Antibody substitutions at the surface of DedD

The starting design is an antibody Fv that sits across a helical face of the bacterial cell division protein DedD and reaches onto a neighbouring strand. All structures and outcomes here are computed predictions, with no assay behind them. Numbering runs sequentially along each chain.

Target: MSTQEKWLNQGSIKDHGHLKPNEISQDQYFMDICRVVGEKGSCNRGRSGCVIVKEGQVIATGFVDAPAGSENCDMIGHQMRTIIKDTGEATQHCMRNCCAELNAIANASRQGVSLEGATLYTKMTPCYVRHCVHLIVSSGIKRVVCEKRFHDAELSEEIFQKAGVEISYLEEGIQEY

Starting design: VH: EVQLVQSGAEVKKPGESLKISCKGSGYNINFYETHWVRQAPGQRLEWMGSILAVAGLLAYNQKFKDRFVFSLDTSVSTAYLQISSLKAEDTAVYYCARFALTEGYYWGQGTTVTVSS VL: DIQMTQSPSSVSASVGDRVTITCSASQGVTDQVNWYQQKPGKAPKLLIYHASTLQSGVPSRFSGSGSGTDFTLTISSLQPEDFATYYCQYLSFTDTTFGGGTKLEIK

Co-folded model of the target and the binder:
């Protein structure tokens, strides 16, 4: 049984077809906001956003950007690092800008807004390597909704499962692309 | 109780400007979308756009991107619609609305704008 | 851009009649479709949200249905106070659209 099949069979990873019709509609609404937030992103390798929702309200957002006072990827280019995975595969990551998920969580902290029990909307599976998944779990977020599954998602999904954090993907259903 | 109270009726000449206010009470305006909708006499409702302050987002219907400016001041719980270079075709009732996904629109009472020479 | 085509544009009916108003989307949409009643000189009033959910305080003679591209508002037994214009609305954050309206005239 593949890691993906194992996770799905344990009920920690949901596809679009497991949601109630009105949940699908609501998740799509907030994902549309997430896309618009991502248009503010400052990195041409991927302009992505993040939206955090509690009780039907957007309570925090973030997008890919460098910290205040630092130059971003659009201004001075990418800061590429090679990461060697346990499989021996080499991958390239821009380290200049902070992830949308981390920026959203940091913005919530600056505003004094609790994320306990919230739902986080993002473009792809939160990354393991840059610790986005770990911070999401530690912040008290209980549900993550992604537009698409990242090809290297297994470790993040394992961490979400162990923490009782639900993760869903909107790849199926009504999607504009 | 959720209430949206708009500024009063306006009579203007072409080329002038105006600013409609929409004060929301009974909720935190930072966390709710505020939408603007106009209705010319005898015409359909037209969505003009929205603002979501917590996200720093403005969305405009393309028809209204040129002379119409949305803004919002969370400290006084008030949204604004500014219209510049008024034309006779801007004669309409302008509504603000608070939107929440599970509640739909809560409407202001409307602001009647008449533009005539 | 999503278009909402509402029909009929007007209808004349008697008290007690069943009235059906339709909205068709130009492409498939979610169930974020609302229905409003507007009386002359007043702001619209929400009747139905989420395609089929009746707003609190709205009489049970109003109902909504539909999915995909086709949505319907039904008034099961028309009352004199139901004289108004009715609008459908599709909601998304960037592309909210109203239908053209249906003017309901009571004979």
């Amino acid at each position: 049984m593949s890691t993906q099949e194992k996770w799905l069979n344990q009920g920690s990873i949901k596809d679009h077809g497991h949601l109630k019709p009105n949940e699908i509609s609501q998740d799509q609404y907030f994902m549309d906001i997430c896309r618009v937030v991502g248009e503010k992103g400052s990195c041409n390798r991927g302009r992505s956003g993040c939206v955090i929702v509690k009780e039907g309200q957007v309570i925090a957002t973030g997008f890919v950007d460098a910290p205040a006072g630092s130059e971003n990827c659009d201004m001075i280019g990418h800061q590429m690092r090679t990461i060697i995975k346990d499989t021996g595969e080499a991958t390239q990551h821009c380290m200049r800008n902070c992830c949308a998920e981390l920026n959203a969580i940091a913005n919530a902290s600056r505003q004094g807004v609790s994320l306990e029990g919230a739902t986080l909307y993002t473009k792809m599976t939160p990354c393991y390597v840059r610790h986005c998944v770990h911070l999401i779990v530690s912040s008290g977020i209980k549900r993550v909704v992604c537009e698409k599954r990242f090809h290297d998602a297994e470790l993040s999904e394992e961490i979400f499962q162990k923490a009782g954090v639900e993760i869903s993907y909107l790849e199926e259903g009504i999607q504009e692309y | 109780e959720v209430q949206l109270v708009q500024s009063g009726a306006e009579v203007k000449k072409p080329g002038e400007s105006l600013k409609i206010s929409c004060k929301g009470s009974g909720y935190n305006i930072n966390f709710y979308e505020t939408h603007w909708v106009r209705q010319a006499p005898g015409q359909r409702l037209e969505w003009m756009g929205s603002i979501l302050a917590v996200a720093g987002l403005l969305a405009y219907n393309q028809k209204f991107k040129d002379r119409f400016v949305f803004s919002l001041d969370t400290s006084v719980s008030t949204a604004y619609l500014q219209i510049s270079s008024l034309k006779a075709e801007d004669t309409a009732v302008y509504y603000c609305a608070r939107f929440a996904l599970t509640e739909g629109y809560y409407w202001g009472q409307g602001t009647t704008v008449t533009v005539s020479s | 851009d999503i278009q909402m085509t509402q029909s009929p544009s007007s209808v004349s009916a008697s008290v007690g009649d069943r009235v059906t108003i339709t909205c068709s989307a130009s492409q498939g949409v979610t169930d974020q479709v609302n229905w409003y009643q507007q009386k002359p000189g007043k702001a619209p009033k929400l009747l139905i949200y989420h395609a089929s959910t009746l707003q609190s305080g709205v009489p049970s003679r109003f109902s909504g249905s539909g999915s995909g591209t086709d949505f319907t508002l039904t008034i099961s037994s028309l009352q004199p106070e139901d004289f108004a214009t009715y609008y459908c609305q599709y909601l998304s954050f960037t592309d909210t659209t109203f239908g053209g309206g249906t003017k309901l005239e009571i004979k």

Light-chain CDR-L1 meets target S25, while heavy-chain CDR-H3 rests on target Q26, Y29 and F30. Further along the helix, light-chain F93 and heavy-chain L52 and L57 cover target I33, V36 and V37. The CDR-H2 backbone hydrogen-bonds to target K40, and CDR-H1 lies against the strand at target Q57 and I59.

1. We begin with heavy-chain F31→I and light-chain L91→T, and the candidate ranks about level with the start. The isoleucine leans on target Q57 instead of I59, while the threonine, like the leucine, only grazes target Y29. Heavy-chain Y32 loses its hydrogen bond to target Q57 at no evident net cost. The start remains the incumbent, our best so far.

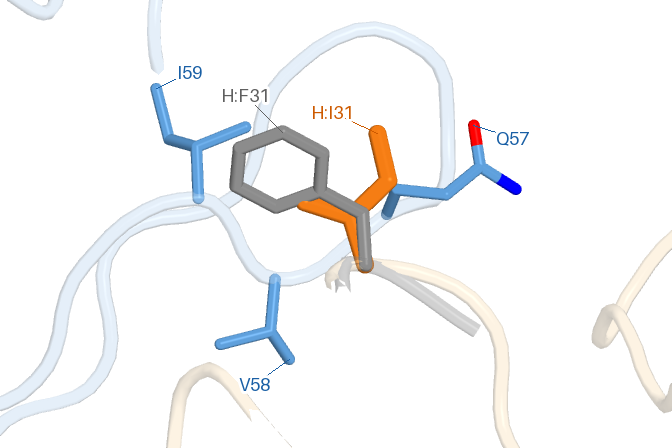
Heavy-chain F31→I beside target Q57, V58 and I59, with the old side chain gray, the new one orange and target residues blue. In every panel, a dashed line is a polar contact in that particular model; the description keeps to bonds found in a majority of the models.

2. Heavy-chain A55→S with light-chain L91→D scores far below the incumbent. The alanine's backbone bonded to target K40, and the leucine brushed target Y29. Now the model cannot place the antibody reliably, leaving no contacts to explain the result. Both substitutions are dropped.

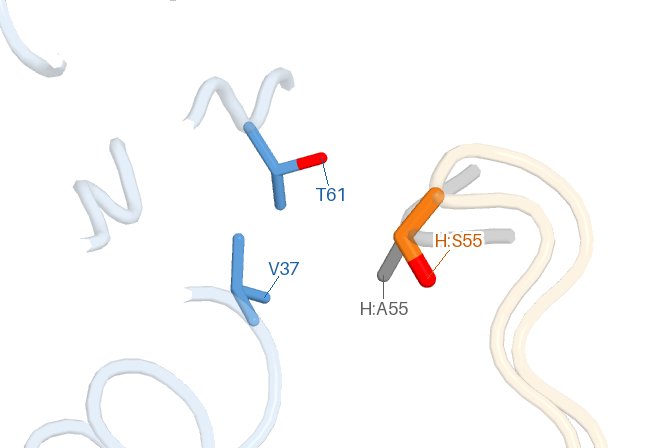
Heavy-chain A55→S near target V37 and T61.

3. Next come heavy-chain Y32→N, A55→V and F99→L, giving a poorer predicted binder. The asparagine gives up the hydrogen bond to target Q57, though the leucine still meets Y29. The valine reaches target V58, A60 and T61 but loses the backbone bond to K40, and its CDR-H2 neighbours shed hydrophobic contacts. Its extra bulk may unsettle the loop. None is kept.

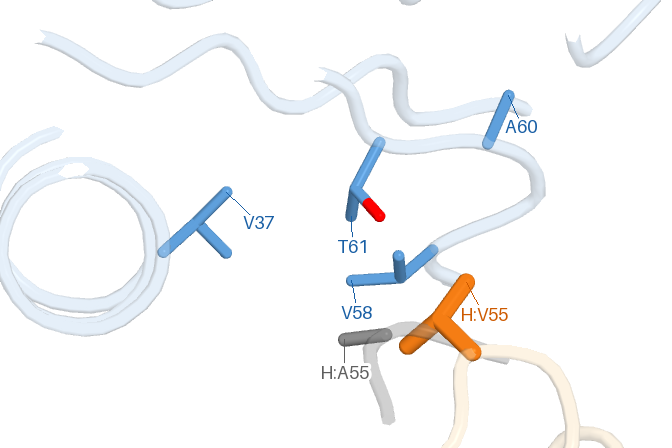
Heavy-chain A55→V among target V37, V58, A60 and T61.

4. With heavy-chain Y32→M and A55→P plus light-chain D31→I, the candidate ranks far lower. The old residues hydrogen-bonded to target Q57, K40 and S25, respectively. The new side chains are nonpolar, and proline constrains the backbone, but without a dependable pose we cannot assign a cause. The incumbent stays.

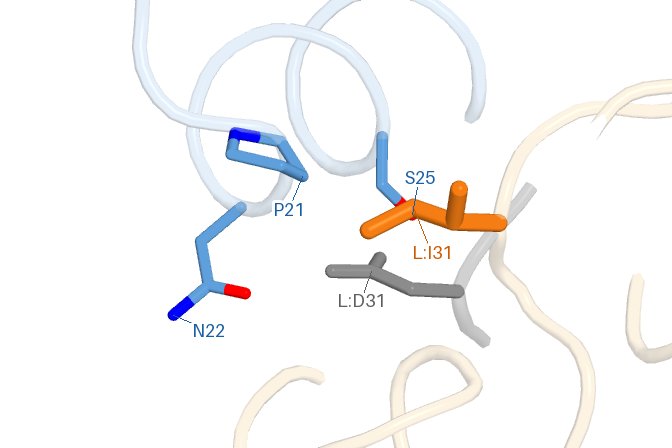
Light-chain D31→I near target P21, N22 and S25.

5. Heavy-chain L57→E and L101→Q are predicted to bind far worse. The glutamate forms a salt bridge with target K40 but leaves V36, and the glutamine leaves target Y29. The antibody shifts, and heavy-chain G56 loses its backbone bond to that lysine. A salt bridge apparently cannot make up for the lost hydrophobic cover, and we discard both.

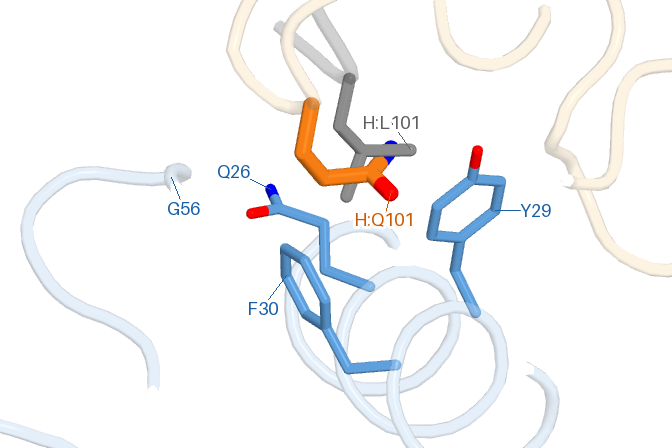
Heavy-chain L101→Q with target Q26, Y29, F30 and G56.

6. Light-chain T30→D together with Q32→N scores below the incumbent. The threonine lay against target S25 and the glutamine hydrogen-bonded to it, whereas their replacements hardly reach it. Light-chain H50 also leaves target N22, suggesting a looser hold on this end of the helix. The pair is set aside.

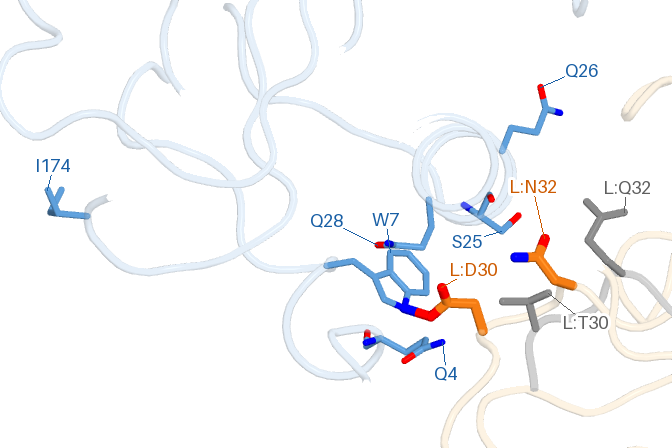
Light-chain T30→D and Q32→N near target S25, Q26 and Q28.

7. Heavy-chain Y32→S and L57→I give a better predicted binder. Serine keeps the hydrogen bond to target Q57 without the ring, and isoleucine still covers target V36 and V37. Heavy-chain F31 adds contact with target Q57, heavy-chain A55 with target T61, and light-chain T30 with target Q28. The loops may be seating more closely, though neither substitution can be credited alone. This becomes the incumbent.

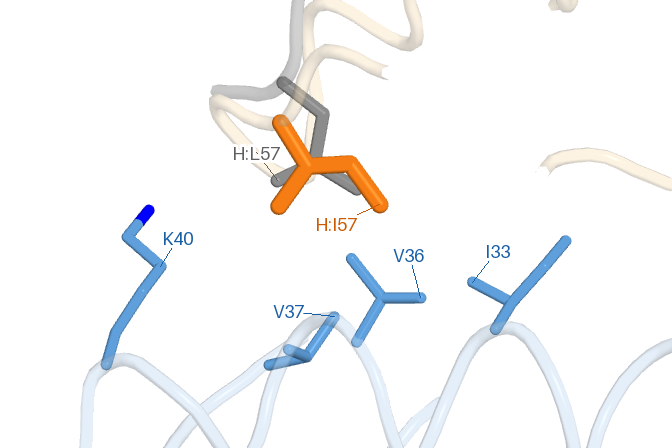
Heavy-chain L57→I facing target I33, V36, V37 and K40.

8. Combining heavy-chain E33→D, F99→K and L101→F, we get a candidate that ranks lower. The aspartate and lysine retain contact with target Y29, but the phenylalanine abandons target Q26, Y29 and F30 for the loop at E55 and G56. The pose moves, and light-chain D31 loses its bond to target S25. Perhaps the ring fits poorly where leucine sat. We keep the incumbent.

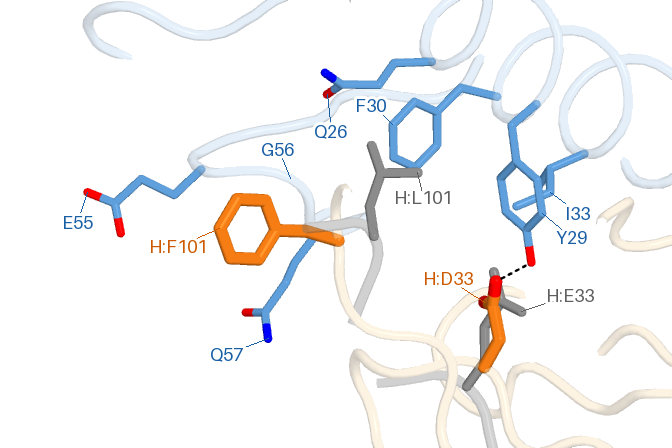
Heavy-chain L101→F and E33→D around target Q26, Y29, F30, E55 and G56.

9. Heavy-chain S32→Y, a reversion, is paired with light-chain F93→L and is predicted to bind worse. Tyrosine again lies against target Q57, while heavy-chain F31 and A55 lose their recently gained contacts. The leucine touches target I33 but no longer V36, so phenylalanine's longer reach may matter. Neither goes forward.

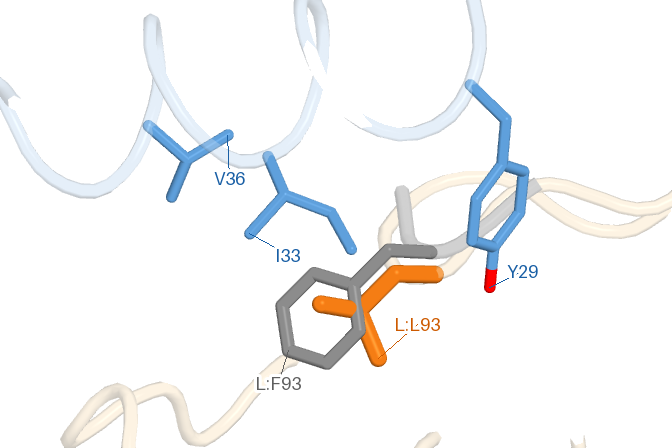
Light-chain F93→L beside target Y29, I33 and V36.

10. Heavy-chain F31→N with G56→D scores above the incumbent. The asparagine trades contact with target I59 for a hydrogen bond to the backbone of V58, a natural partner for an amide. The aspartate keeps glycine's backbone bond to target K40 and adds a salt bridge, this time with the hydrophobic neighbour intact. Either could explain the gain, and both carry forward.

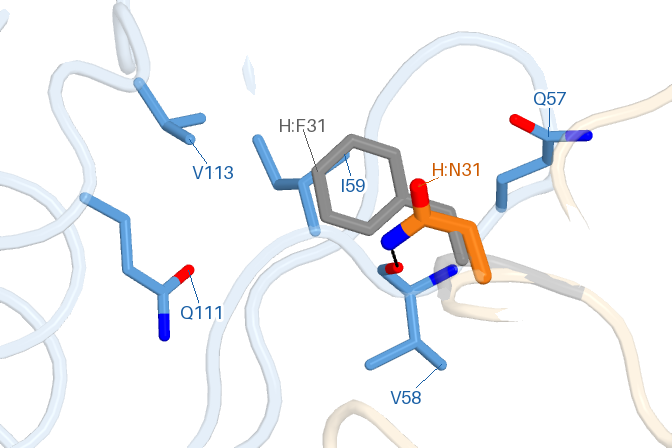
Heavy-chain F31→N near target Q57, V58 and I59.

11. Heavy-chain V54→M and I57→Q make a far poorer predicted binder. Methionine extends beyond target V58 to I59 and gains a backbone bond to T61, but heavy-chain L52 and N31 lose their hold on target V58. Glutamine still touches target V36 and V37, although a polar amide probably suits those valines badly. The incumbent stands.

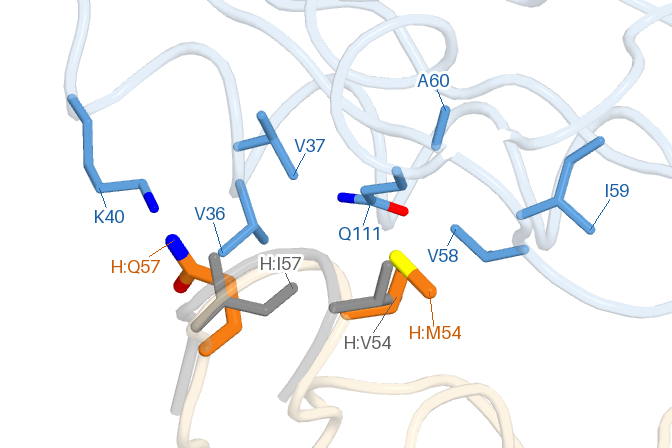
Heavy-chain V54→M and I57→Q with target V36, V37, V58 and I59.

12. Now we take heavy-chain N30→R and E33→V with light-chain Q32→N, and the candidate ranks higher. The arginine skims target Q111, where there was no steady contact, and the valine surrenders a hydrogen bond to target Y29. The light-chain glutamine had come to rest on that tyrosine; asparagine instead bonds to the backbone of target S25. Heavy-chain N31 now pairs backbone to backbone with target V58. These bonds may outweigh the losses, and since Q32→N also appeared in candidate 6, its value may depend on context. All three join the incumbent.

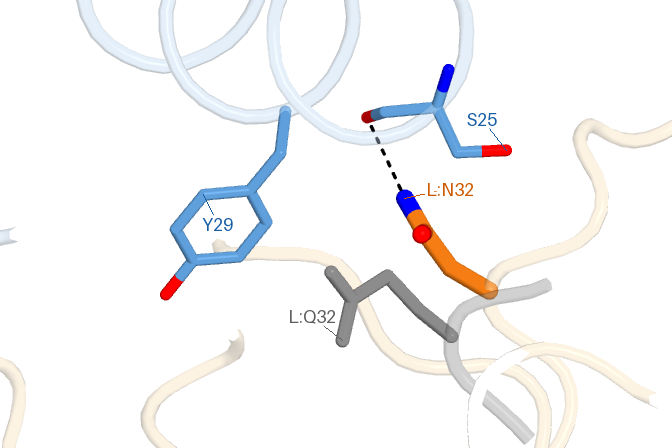
Light-chain Q32→N beside target S25 and Y29.

13. Light-chain D31→N and T94→S leave the ranking essentially unchanged. The bond from light-chain position 31 to target S25 uses the binder's backbone, so it plausibly needs no charge. Serine, like threonine, only brushes target V36. Neither is adopted.

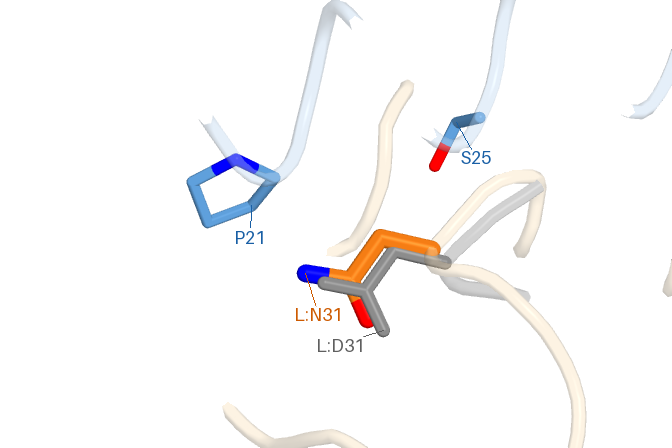
Light-chain D31→N near target P21 and S25.

14. With heavy-chain L52→F, A55→T and T102→A, the design scores far below the incumbent. Previously the leucine met target V58, the alanine met K40 and T61, and the threonine grazed Q26 and G56. Crowding in CDR-H2 is conceivable, but no trustworthy pose emerges to show it. All are dropped.

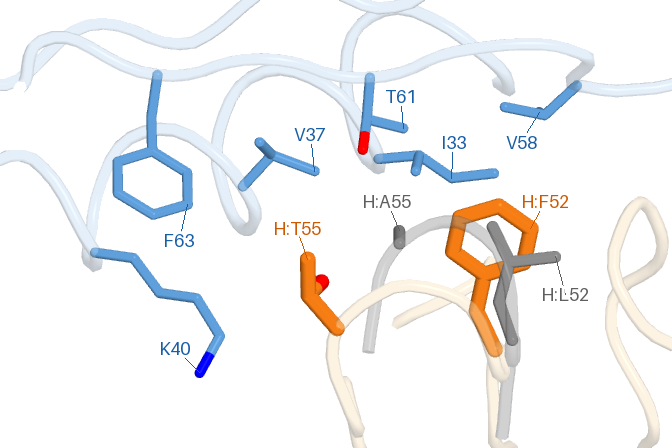
Heavy-chain L52→F and A55→T near target I33, K40, V58 and T61.

15. Heavy-chain D56→Y and I57→L are predicted to bind worse. The salt bridge to target K40 disappears, and in a shifted pose the tyrosine engages target E5, W7 and L8. The leucine exchanges target V37 for L8, while light-chain F93 leaves target V36. The new N-terminal contacts seem a poor trade, and the incumbent remains.

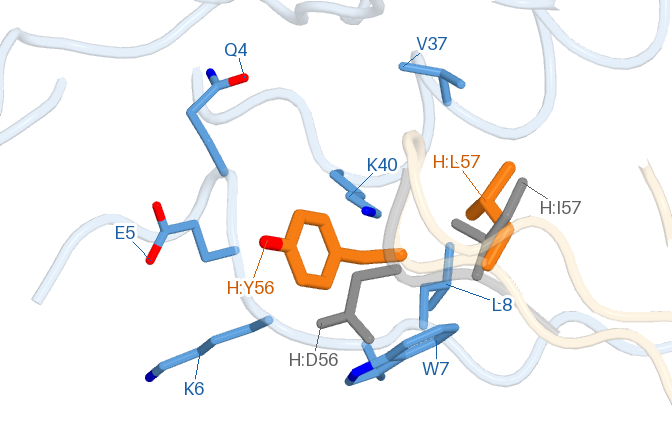
Heavy-chain I57→L and D56→Y near target E5, W7, L8, V37 and K40, with the old binder laid onto the new pose.

The best design is therefore candidate 12, which ranks far above the start and has a confidently modelled interface. It carries heavy-chain N30→R, F31→N, Y32→S, E33→V, G56→D and L57→I, plus light-chain Q32→N.

Final design: VH: EVQLVQSGAEVKKPGESLKISCKGSGYNIRNSVTHWVRQAPGQRLEWMGSILAVADILAYNQKFKDRFVFSLDTSVSTAYLQISSLKAEDTAVYYCARFALTEGYYWGQGTTVTVSS VL: DIQMTQSPSSVSASVGDRVTITCSASQGVTDNVNWYQQKPGKAPKLLIYHASTLQSGVPSRFSGSGSGTDFTLTISSLQPEDFATYYCQYLSFTDTTFGGGTKLEIK

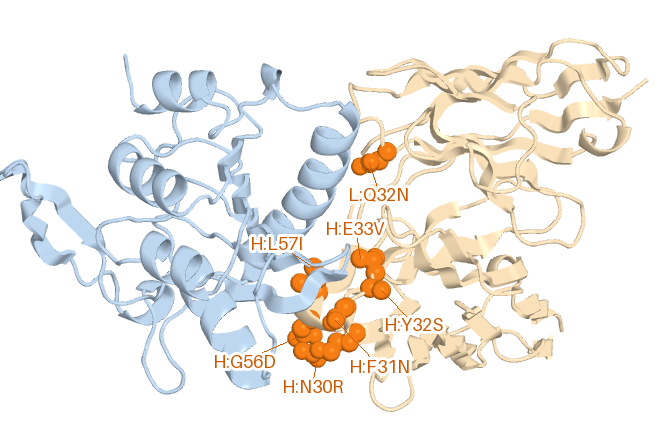
The whole final complex, with the target pale blue, the binder pale orange and side chains that differ from the start as orange spheres.

So what does DedD want? Since substitutions always came in groups, the answer is an inference. Along the helical face, the predictions favor hydrophobic cover: heavy-chain I57 on target V36 and V37, light-chain F93 on target I33 and V36, and heavy-chain L101 on target Q26 and Y29. On the strand, they favor compact heavy-chain L52 and V54 against target V58.

Around that core they favor short polar residues: heavy-chain N31 at the strand with a small S32 beside it, acidic heavy-chain D56 at target K40, and light-chain CDR-L1 hydrogen-bonding to target S25. They argue against polar side chains at heavy-chain 57, replacing heavy-chain A55 or L101, and added bulk at heavy-chain 52 or 54.